Biochemist: The target is a DUF5071 domain-containing protein from Bacillales: MDHLREYLPKDKHDFESVAVLKGLEREKITELIPNLLEWLRDMNWPIAAEIARLLLRYPEEVIPHLWMVLRSGDEIWKYWCLEYLVGELPRIHFLVFKEELERIANQPTRGEELEEVHSAARRVLEFFGTN

The starting binder is a nanobody, numbered sequentially along its chain: EVQLLESGGGLVQPGGSLRLSCAASGRTISGSSMAWFRQAPGKERELVSEITRNGSIAYADSVKGRFTISRDNSKNTLYLQMNSLKPEDTAVYYCNAARRTPSGRSEYWGQGTLVTVSS

Predicted structure:
Amino acid sequence: MDHLREYLPKDKHDFESVAVLKGLEREKITELIPNLLEWLRDMNWPIAAEIARLLLRYPEEVIPHLWMVLRSGDEIWKYWCLEYLVGELPRIHFLVFKEELERIANQPTRGEELEEVHSAARRVLEFFGTN
Amino acid sequence: EVQLLESGGGLVQPGGSLRLSCAASGRTISGSSMAWFRQAPGKERELVSEITRNGSIAYADSVKGRFTISRDNSKNTLYLQMNSLKPEDTAVYYCNAARRTPSGRSEYWGQGTLVTVSS
Repeated sequence: MDHLREYLPKDKHDFESVAVLKGLEREKITELIPNLLEWLRDMNWPIAAEIARLLLRYPEEVIPHLWMVLRSGDEIWKYWCLEYLVGELPRIHFLVFKEELERIANQPTRGEELEEVHSAARRVLEFFGTN
Repeated sequence: EVQLLESGGGLVQPGGSLRLSCAASGRTISGSSMAWFRQAPGKERELVSEITRNGSIAYADSVKGRFTISRDNSKNTLYLQMNSLKPEDTAVYYCNAARRTPSGRSEYWGQGTLVTVSS
């Protein structure tokens, strides 16, 4: 665990570390998923989009951690993870989230409404809505 | 406009292999999520495998470890390698392409190719 943390980006401009992460073994990268998801708290960070694309290589493995984000109190983090991860998942894995996205879109909590999480959920549902 | 043409279906014995191809024309597949569906007689069409525009790959549980989806953007072609085939894999297999559009989603289907797994 601690030896894997040296692979994590050192700051928001550390594209070199992101390039190294792209070459790691599946076993190593999947242990780092919770740490990598932290970079999606603000998609204005320069490396955030690259990290999101990296995580999409592991769509099944990211699902439990996406549920952790969805159950968190960080509505901005939820917004970005819906927009950049859930909406880009294979159809099979998107279906795991469909019921919760419908809840967010139609019965948002106050925080989800204030941070536009319901709007993000609607956009994702619309993309998959021609099932 | 995307046109999809499947090939590679046929009759095979249990345990055998087939490789399905789906040639796309009209537009490149690199911007689309590509999928294989199948429909057995009397059953609903089911998703078998998908490769997204970002390269994410997923399989239905019933085919994991036996089927491999891939695509070749230079040939504008989607593939499904099917190994260790079982009688329950017998179905018409359909190629599917889905693309984001300003109006939501465009979806295209091939005409299908029959796979029969029988001794």

Structural biologist: All structures and binding changes here are computed predictions, not measurements.

Biochemist: The binder's Ala98, in CDR3, only grazes target Arg91. Say whether Ala98 to Arg raises predicted binding.

Structural biologist: It does, greatly, and this becomes the baseline. Arg98 packs against target Arg91 and Phe127 and hydrogen-bonds to the Phe127 backbone, while binder Arg105 gains a bond to the target's Gly129 backbone. The added reach apparently outweighs having a positive charge beside Arg91.

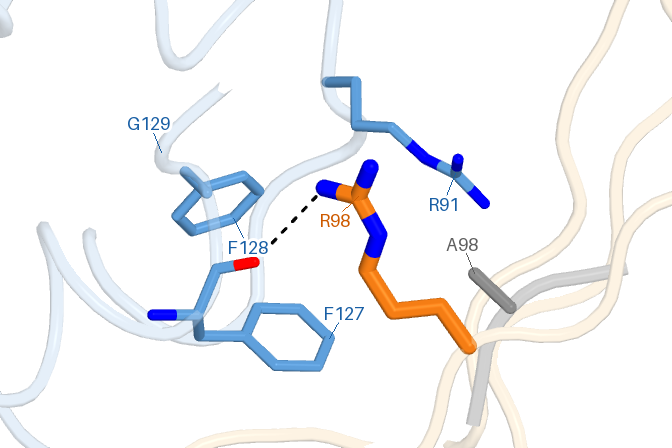
Ala98 to Arg, with the old side chain gray, the new one orange, and target Arg91, Phe127, Phe128 and Gly129 blue. The close-ups each come from a single predicted structure, whose polar contacts are dashed; the text counts only contacts that most of the models share.

Biochemist: In CDR3, Ser103 has no steady contact, while Arg105 lies against target Phe127 and bonds to the backbone there and at Gly129. Is Ser103 to Gly with Arg105 to Asn expected to increase affinity?

Structural biologist: No, a large decrease is expected. Gly103 makes no lasting contact, and Asn105 keeps only the packing. The lost hydrogen bonds may matter, though either mutation could contribute.

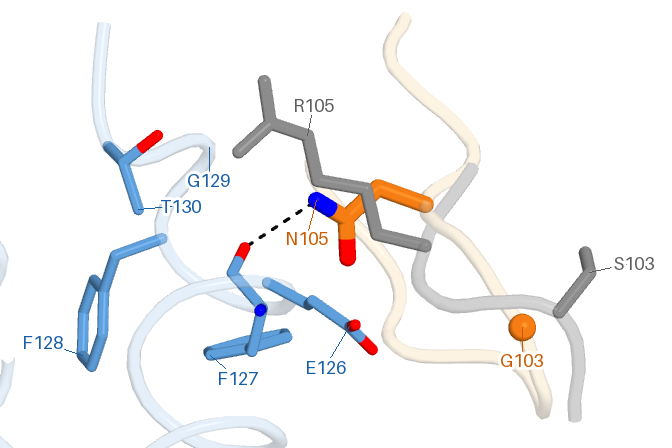
Ser103 to Gly and Arg105 to Asn, with target Glu126 through Thr130.

Biochemist: Glu50, in CDR2, packs against target Pro90 and Arg91, forming a salt bridge with Arg91 and a hydrogen bond to its backbone. Weaker or stronger in the model: Glu50 to Gln?

Structural biologist: Much weaker, with no reliable placement on the target. Glutamine is similar in size but neutral, so the charge pairing is probably central.

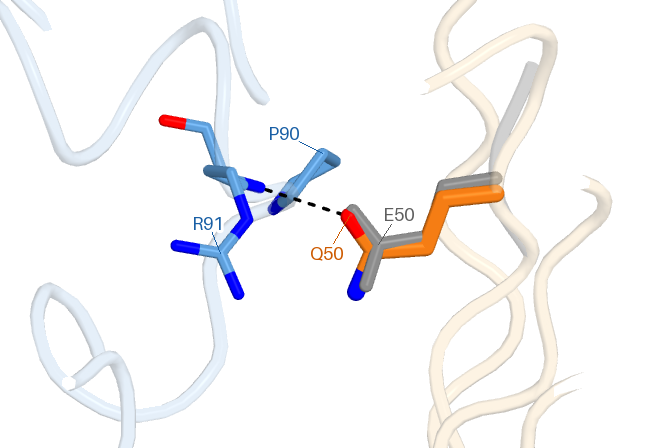
Glu50 to Gln, with target Pro90 and Arg91.

Biochemist: Asn54, in CDR2, touches target Leu56 and hydrogen-bonds to target Glu88. What is the expected affinity change for Asn54 to Leu together with Ser103 to Gly, at that contact-free CDR3 position?

Structural biologist: An increase, so both mutations enter the baseline. Leu54 packs against Leu56 and Glu88, though binder Arg100 loses a salt bridge to Glu88. Gly103 has no steady partner. Hydrophobic contact between the leucines is a plausible reason, but neither mutation is isolated.

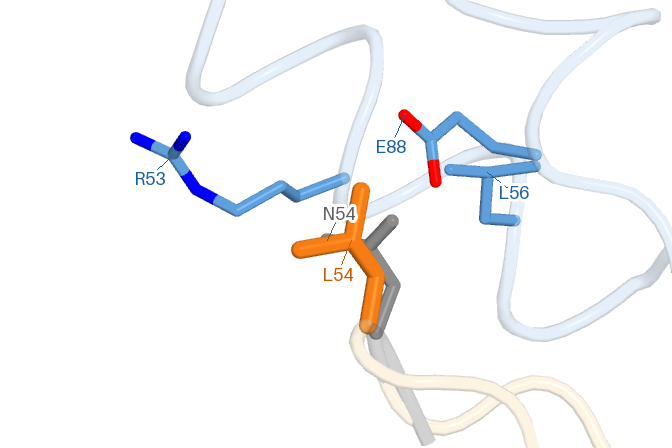
Asn54 to Leu, with target Arg53, Leu56 and Glu88.

Biochemist: In CDR3, Asn96 hydrogen-bonds to target Arg91, and Arg98 contacts target Arg91 and Phe127. Say whether Asn96 to Val with Arg98 to His raises predicted binding.

Structural biologist: It doesn't; it lowers it sharply. Neither new residue holds a contact, and binder Glu50 loses its salt bridge and packing with Arg91. Valine's side chain cannot hydrogen-bond and histidine has less reach, so both may contribute.

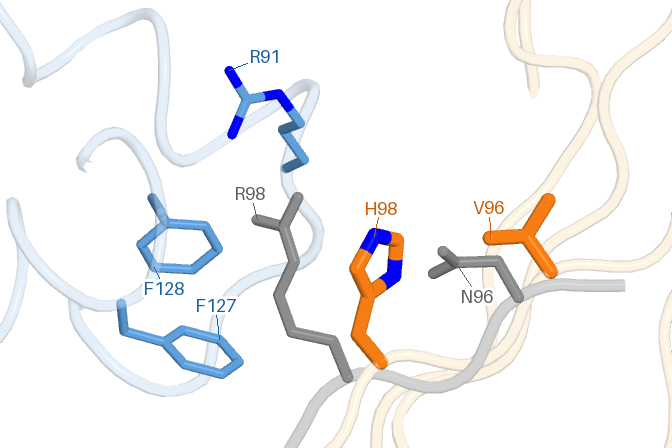
Asn96 to Val and Arg98 to His, with target Arg91, Phe127 and Phe128.

Biochemist: The baseline's Arg105 still bonds to the target backbone at Phe127 and Gly129. Is Arg105 to Asn alone expected to increase affinity?

Structural biologist: No, a decrease is expected. Asn105 packs on Phe127 and bonds to the target backbone at Glu126 and Phe127, and binder Arg98 gains a bond to the target's Phe128 backbone. The Gly129 link goes, suggesting that arginine's length matters.

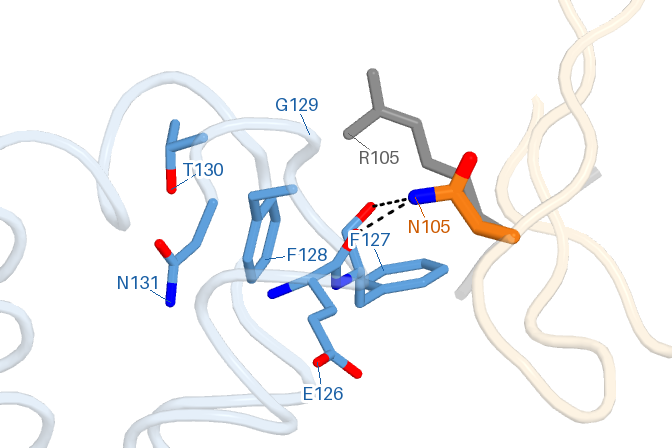
Arg105 to Asn, with target Glu126 through Asn131.

Biochemist: Met34, in CDR1, just brushes target Arg91. Weaker or stronger in the model: Met34 to Leu combined with Arg105 to Asn?

Structural biologist: Weaker. Leu34 has no steady contact, and Asn105 holds target Phe127 but again misses Gly129. Binder Arg100 regains its salt bridge to target Glu88, yet Leu34 brings no evident rescue.

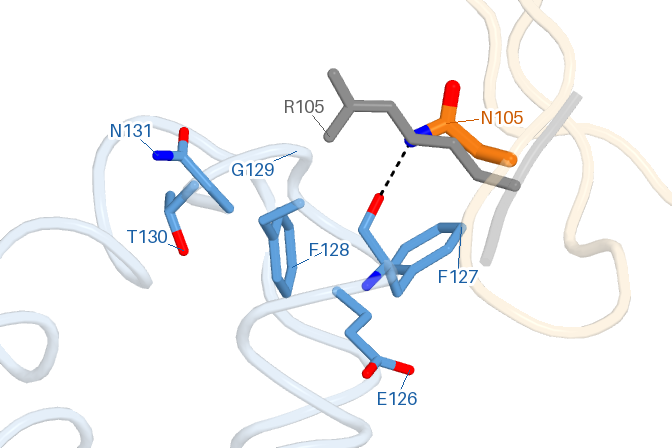
Arg105 to Asn, with target Phe127, Gly129 and their neighbors.

Biochemist: Pro102, in CDR3, has no regular partner on the target. What is the expected affinity change for Pro102 to Glu?

Structural biologist: None to speak of, so the baseline keeps proline. Glu102 finds no partner either, which probably explains the tolerance.

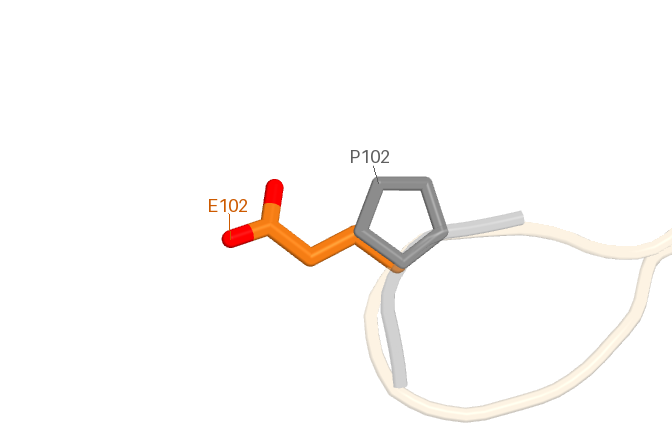
Pro102 to Glu, with no target residue near enough to draw.

Biochemist: Binder Arg98 packs against target Arg91 and Phe127 and bonds to the latter's backbone. Say whether Arg98 to Trp raises predicted binding.

Structural biologist: It does, and Trp98 joins the baseline. It packs against target Arg91, Phe127 and Phe128, and binder Ser56 gains packing on target Leu56. A broad, neutral ring likely suits the phenylalanines and avoids repelling Arg91. That seems to outweigh losing the backbone bond and binder Glu107's salt bridge to Arg91.

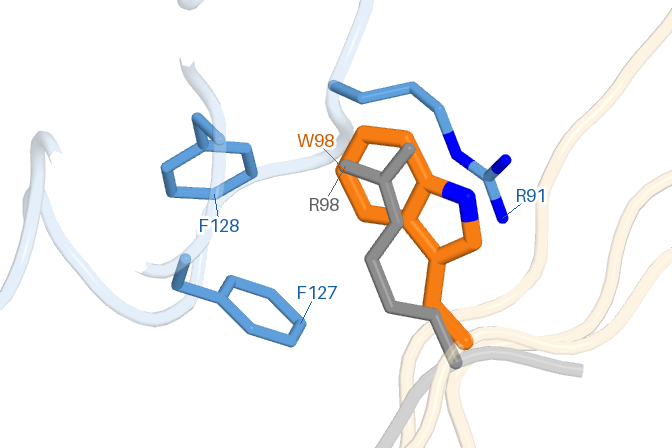
Arg98 to Trp, with target Arg91, Phe127 and Phe128.

Biochemist: Ser33, in CDR1, hydrogen-bonds through its own backbone to target Arg91. Is Ser33 to Thr expected to increase affinity?

Structural biologist: No, a large decrease is expected. Thr33 loses that bond, and binder Ser56 stops packing on target Leu56. The extra methyl may push the backbone out of position.

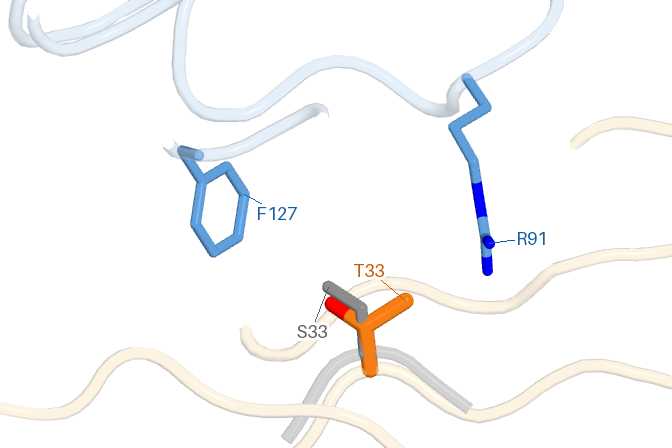
Ser33 to Thr, with target Arg91 and Phe127.

Biochemist: Thr52, in CDR2, rests on target Pro90, and Gly104, in CDR3, skims target Glu126 and Phe127. Weaker or stronger in the model: Thr52 to Trp with Gly104 to Val?

Structural biologist: Much weaker, and no dependable binding arrangement emerges. Both mutations add bulk near the target, so crowding is plausible at either site.

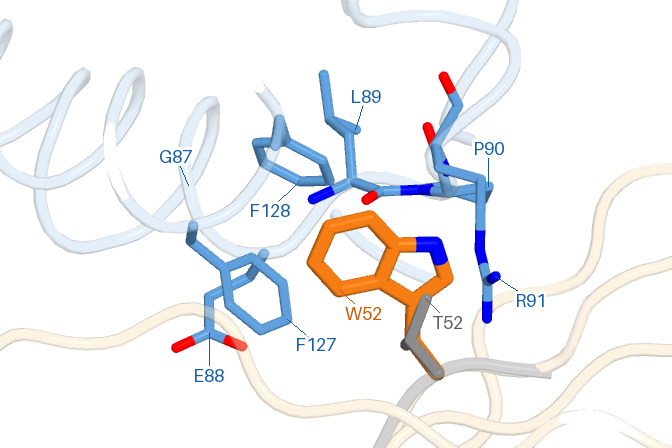
Thr52 to Trp, with the variant overlaid on the baseline's pose beside target Glu88, Pro90 and Arg91.

Biochemist: Binder Leu54 packs against target Leu56 and Glu88. What is the expected affinity change for Leu54 to Pro?

Structural biologist: A large decrease. Pro54 touches the same residues, and binder Thr52 gains a bond to the Glu88 backbone, but binder Ser33 loses its bond to target Arg91. These contacts hardly explain so large a drop; proline may strain CDR2.

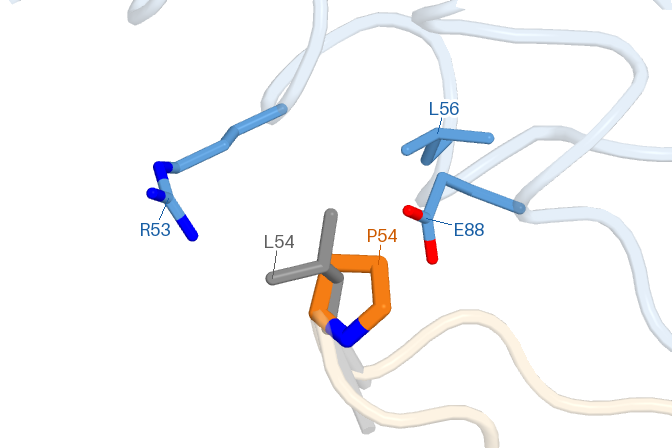
Leu54 to Pro, with target Arg53, Leu56 and Glu88.

Biochemist: Ser56, in CDR2, packs against target Leu56 and Pro90 and bonds to the Leu56 backbone, while binder Gly104 skims target Glu126 and Phe127. Say whether Ser56 to Asn with Gly104 to Lys raises predicted binding.

Structural biologist: It doesn't; it lowers it greatly, leaving the binder's placement uncertain. Both sites may need small residues, but this variant cannot separate them.

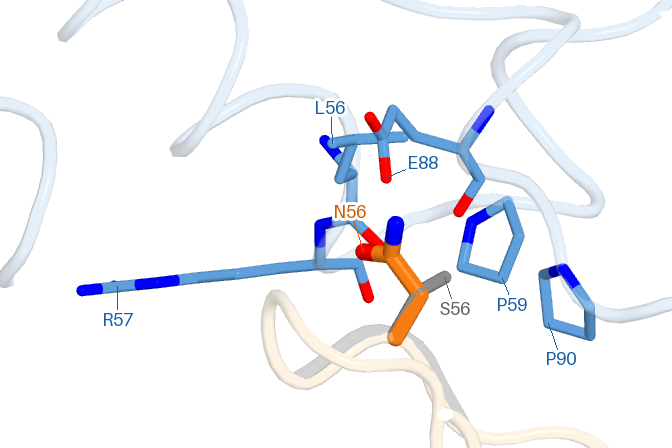
Ser56 to Asn, with the variant overlaid on the baseline's pose beside target Leu56, Pro59 and Pro90.

Biochemist: Ser32, in CDR1, makes no steady target contact. Is Ser32 to Phe expected to increase affinity?

Structural biologist: No, a decrease is expected. Phe32 finds no partner. Binder Glu107 regains its salt bridge to target Arg91, but binder Ser33 loses its bond there and binder Ser56 its packing on target Leu56. The effect looks indirect, perhaps a shift in CDR1.

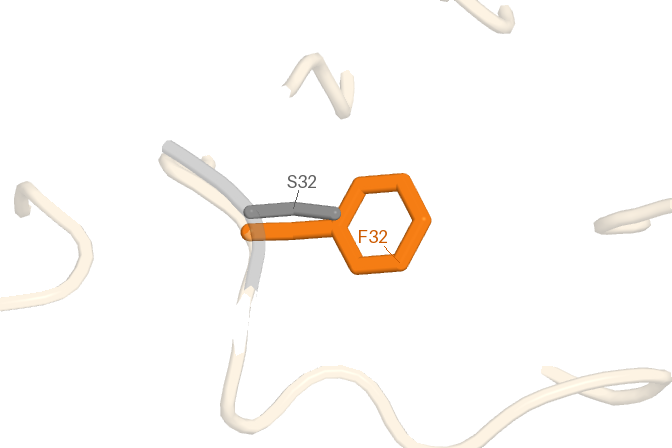
Ser32 to Phe, with no target residue close enough to show.

Biochemist: Binder Glu50 pairs with target Arg91, and binder Ser56 contacts target Leu56 and Pro90. Weaker or stronger in the model: Glu50 to Gly with Ser56 to Thr?

Structural biologist: Much weaker, and the binder sits differently. Gly50 only grazes target Phe127, and Thr56 hydrogen-bonds to target Glu88. Losing the charge could suffice, as Gln50 suggests, so threonine's effect is unclear.

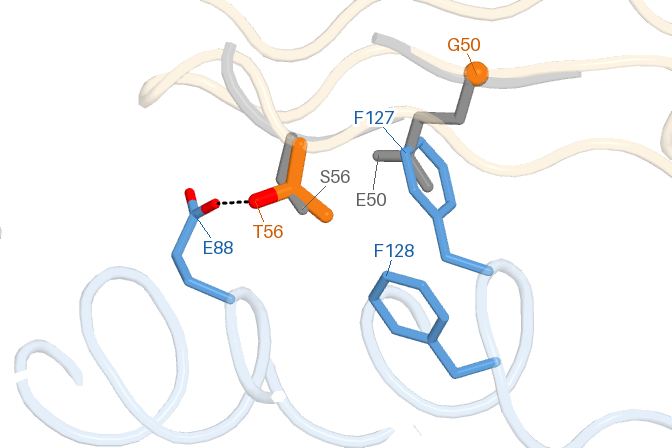
Glu50 to Gly and Ser56 to Thr, with the old binder overlaid on the new pose beside target Glu88, Phe127 and Phe128.

Biochemist: Binder Gly103 lightly touches target Glu126. What is the expected affinity change for Gly103 to Arg?

Structural biologist: Essentially none, so glycine stays. Arg103 also just brushes Glu126, forming no salt bridge, and framework Leu47 loses its packing on target Ile92. An opposite charge nearby does not appear to be enough.

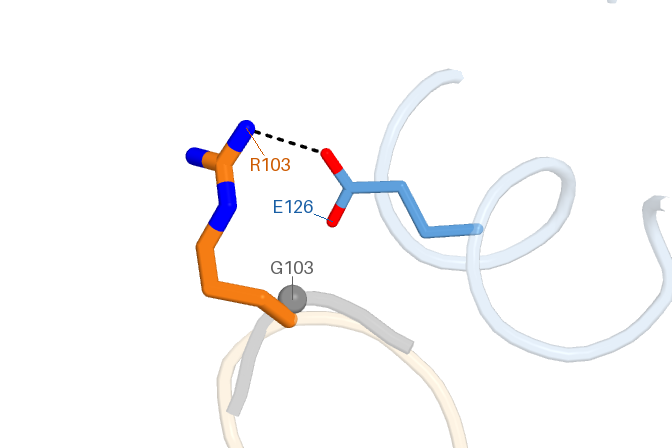
Gly103 to Arg, with target Glu126.

Biochemist: Arg100, in CDR3, packs against target Phe127 and bonds to the target's Gly87 backbone. Say whether Arg100 to Val raises predicted binding.

Structural biologist: It doesn't; it lowers it steeply. Val100 keeps the packing but loses the bond. Binder Ser33 and Glu50 lose their hydrogen bond and salt bridge to target Arg91, and binder Arg105 leaves target Gly129 and nears Arg91's like charge. Arg100 probably helps position the whole loop.

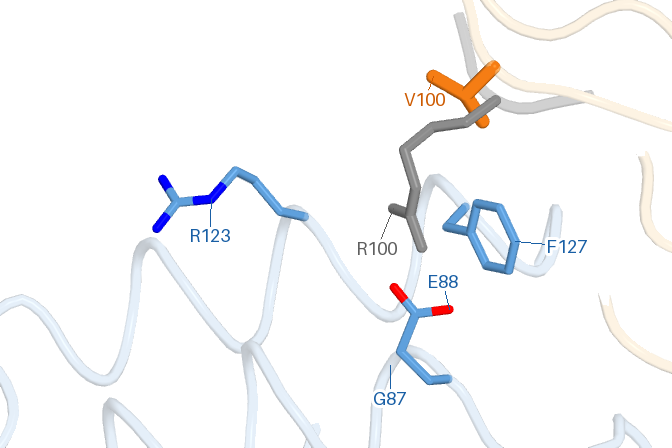
Arg100 to Val, with target Gly87, Glu88, Arg123 and Phe127.

Biochemist: Binder Trp98 lies against target Arg91, Phe127 and Phe128. Is Trp98 to Ser expected to increase affinity?

Structural biologist: No, a large decrease is expected. Ser98 holds none of those contacts, binder Ser33 loses its bond to Arg91, and binder Arg105 again trades target Gly129 for proximity to Arg91. Like alanine, serine seems too small to fill this site.

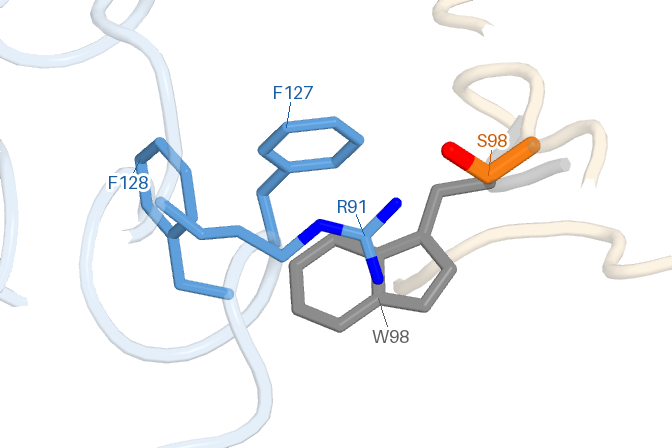
Trp98 to Ser, with target Arg91, Phe127 and Phe128.

Biochemist: Which design comes out best overall?

Structural biologist: The one carrying Asn54 to Leu, Ala98 to Trp and Ser103 to Gly, confidently modelled and predicted to bind far better than the start: EVQLLESGGGLVQPGGSLRLSCAASGRTISGSSMAWFRQAPGKERELVSEITRLGSIAYADSVKGRFTISRDNSKNTLYLQMNSLKPEDTAVYYCNAWRRTPGGRSEYWGQGTLVTVSS

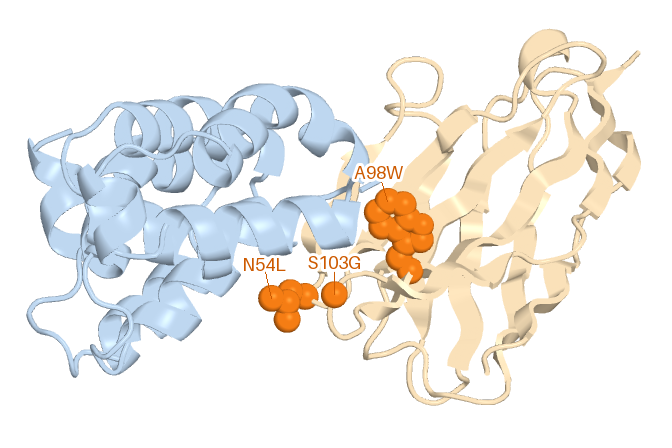
The final complex, with the target pale blue, the binder pale orange and side chains that differ from the start as orange spheres.

Biochemist: What does this target want from a binder?

Structural biologist: The predictions favor surrounding target Arg91 with a negative charge at binder position 50, hydrogen bonds from Ser33's backbone and Asn96, and a large aromatic at 98 that also reaches target Phe127 and Phe128. They favor long arginines at binder positions 100 and 105, bonding to the target backbone at Gly87, Phe127 and Gly129.

In CDR2, the favored design has Leu54 against target Leu56, with small Thr52 and Ser56 against target Pro90. Binder Arg53 and Lys64 pair with target Glu88 and Glu60, though neither is varied. Binder positions 102 and 103 tolerate the charges tried, without gain.

The predictions argue against neutralizing position 50, shortening 98, 100 or 105, putting proline at 54, or enlarging 32 or 33. Extra bulk at 52, 56 and 104 also looks risky, though that evidence comes only from paired mutations.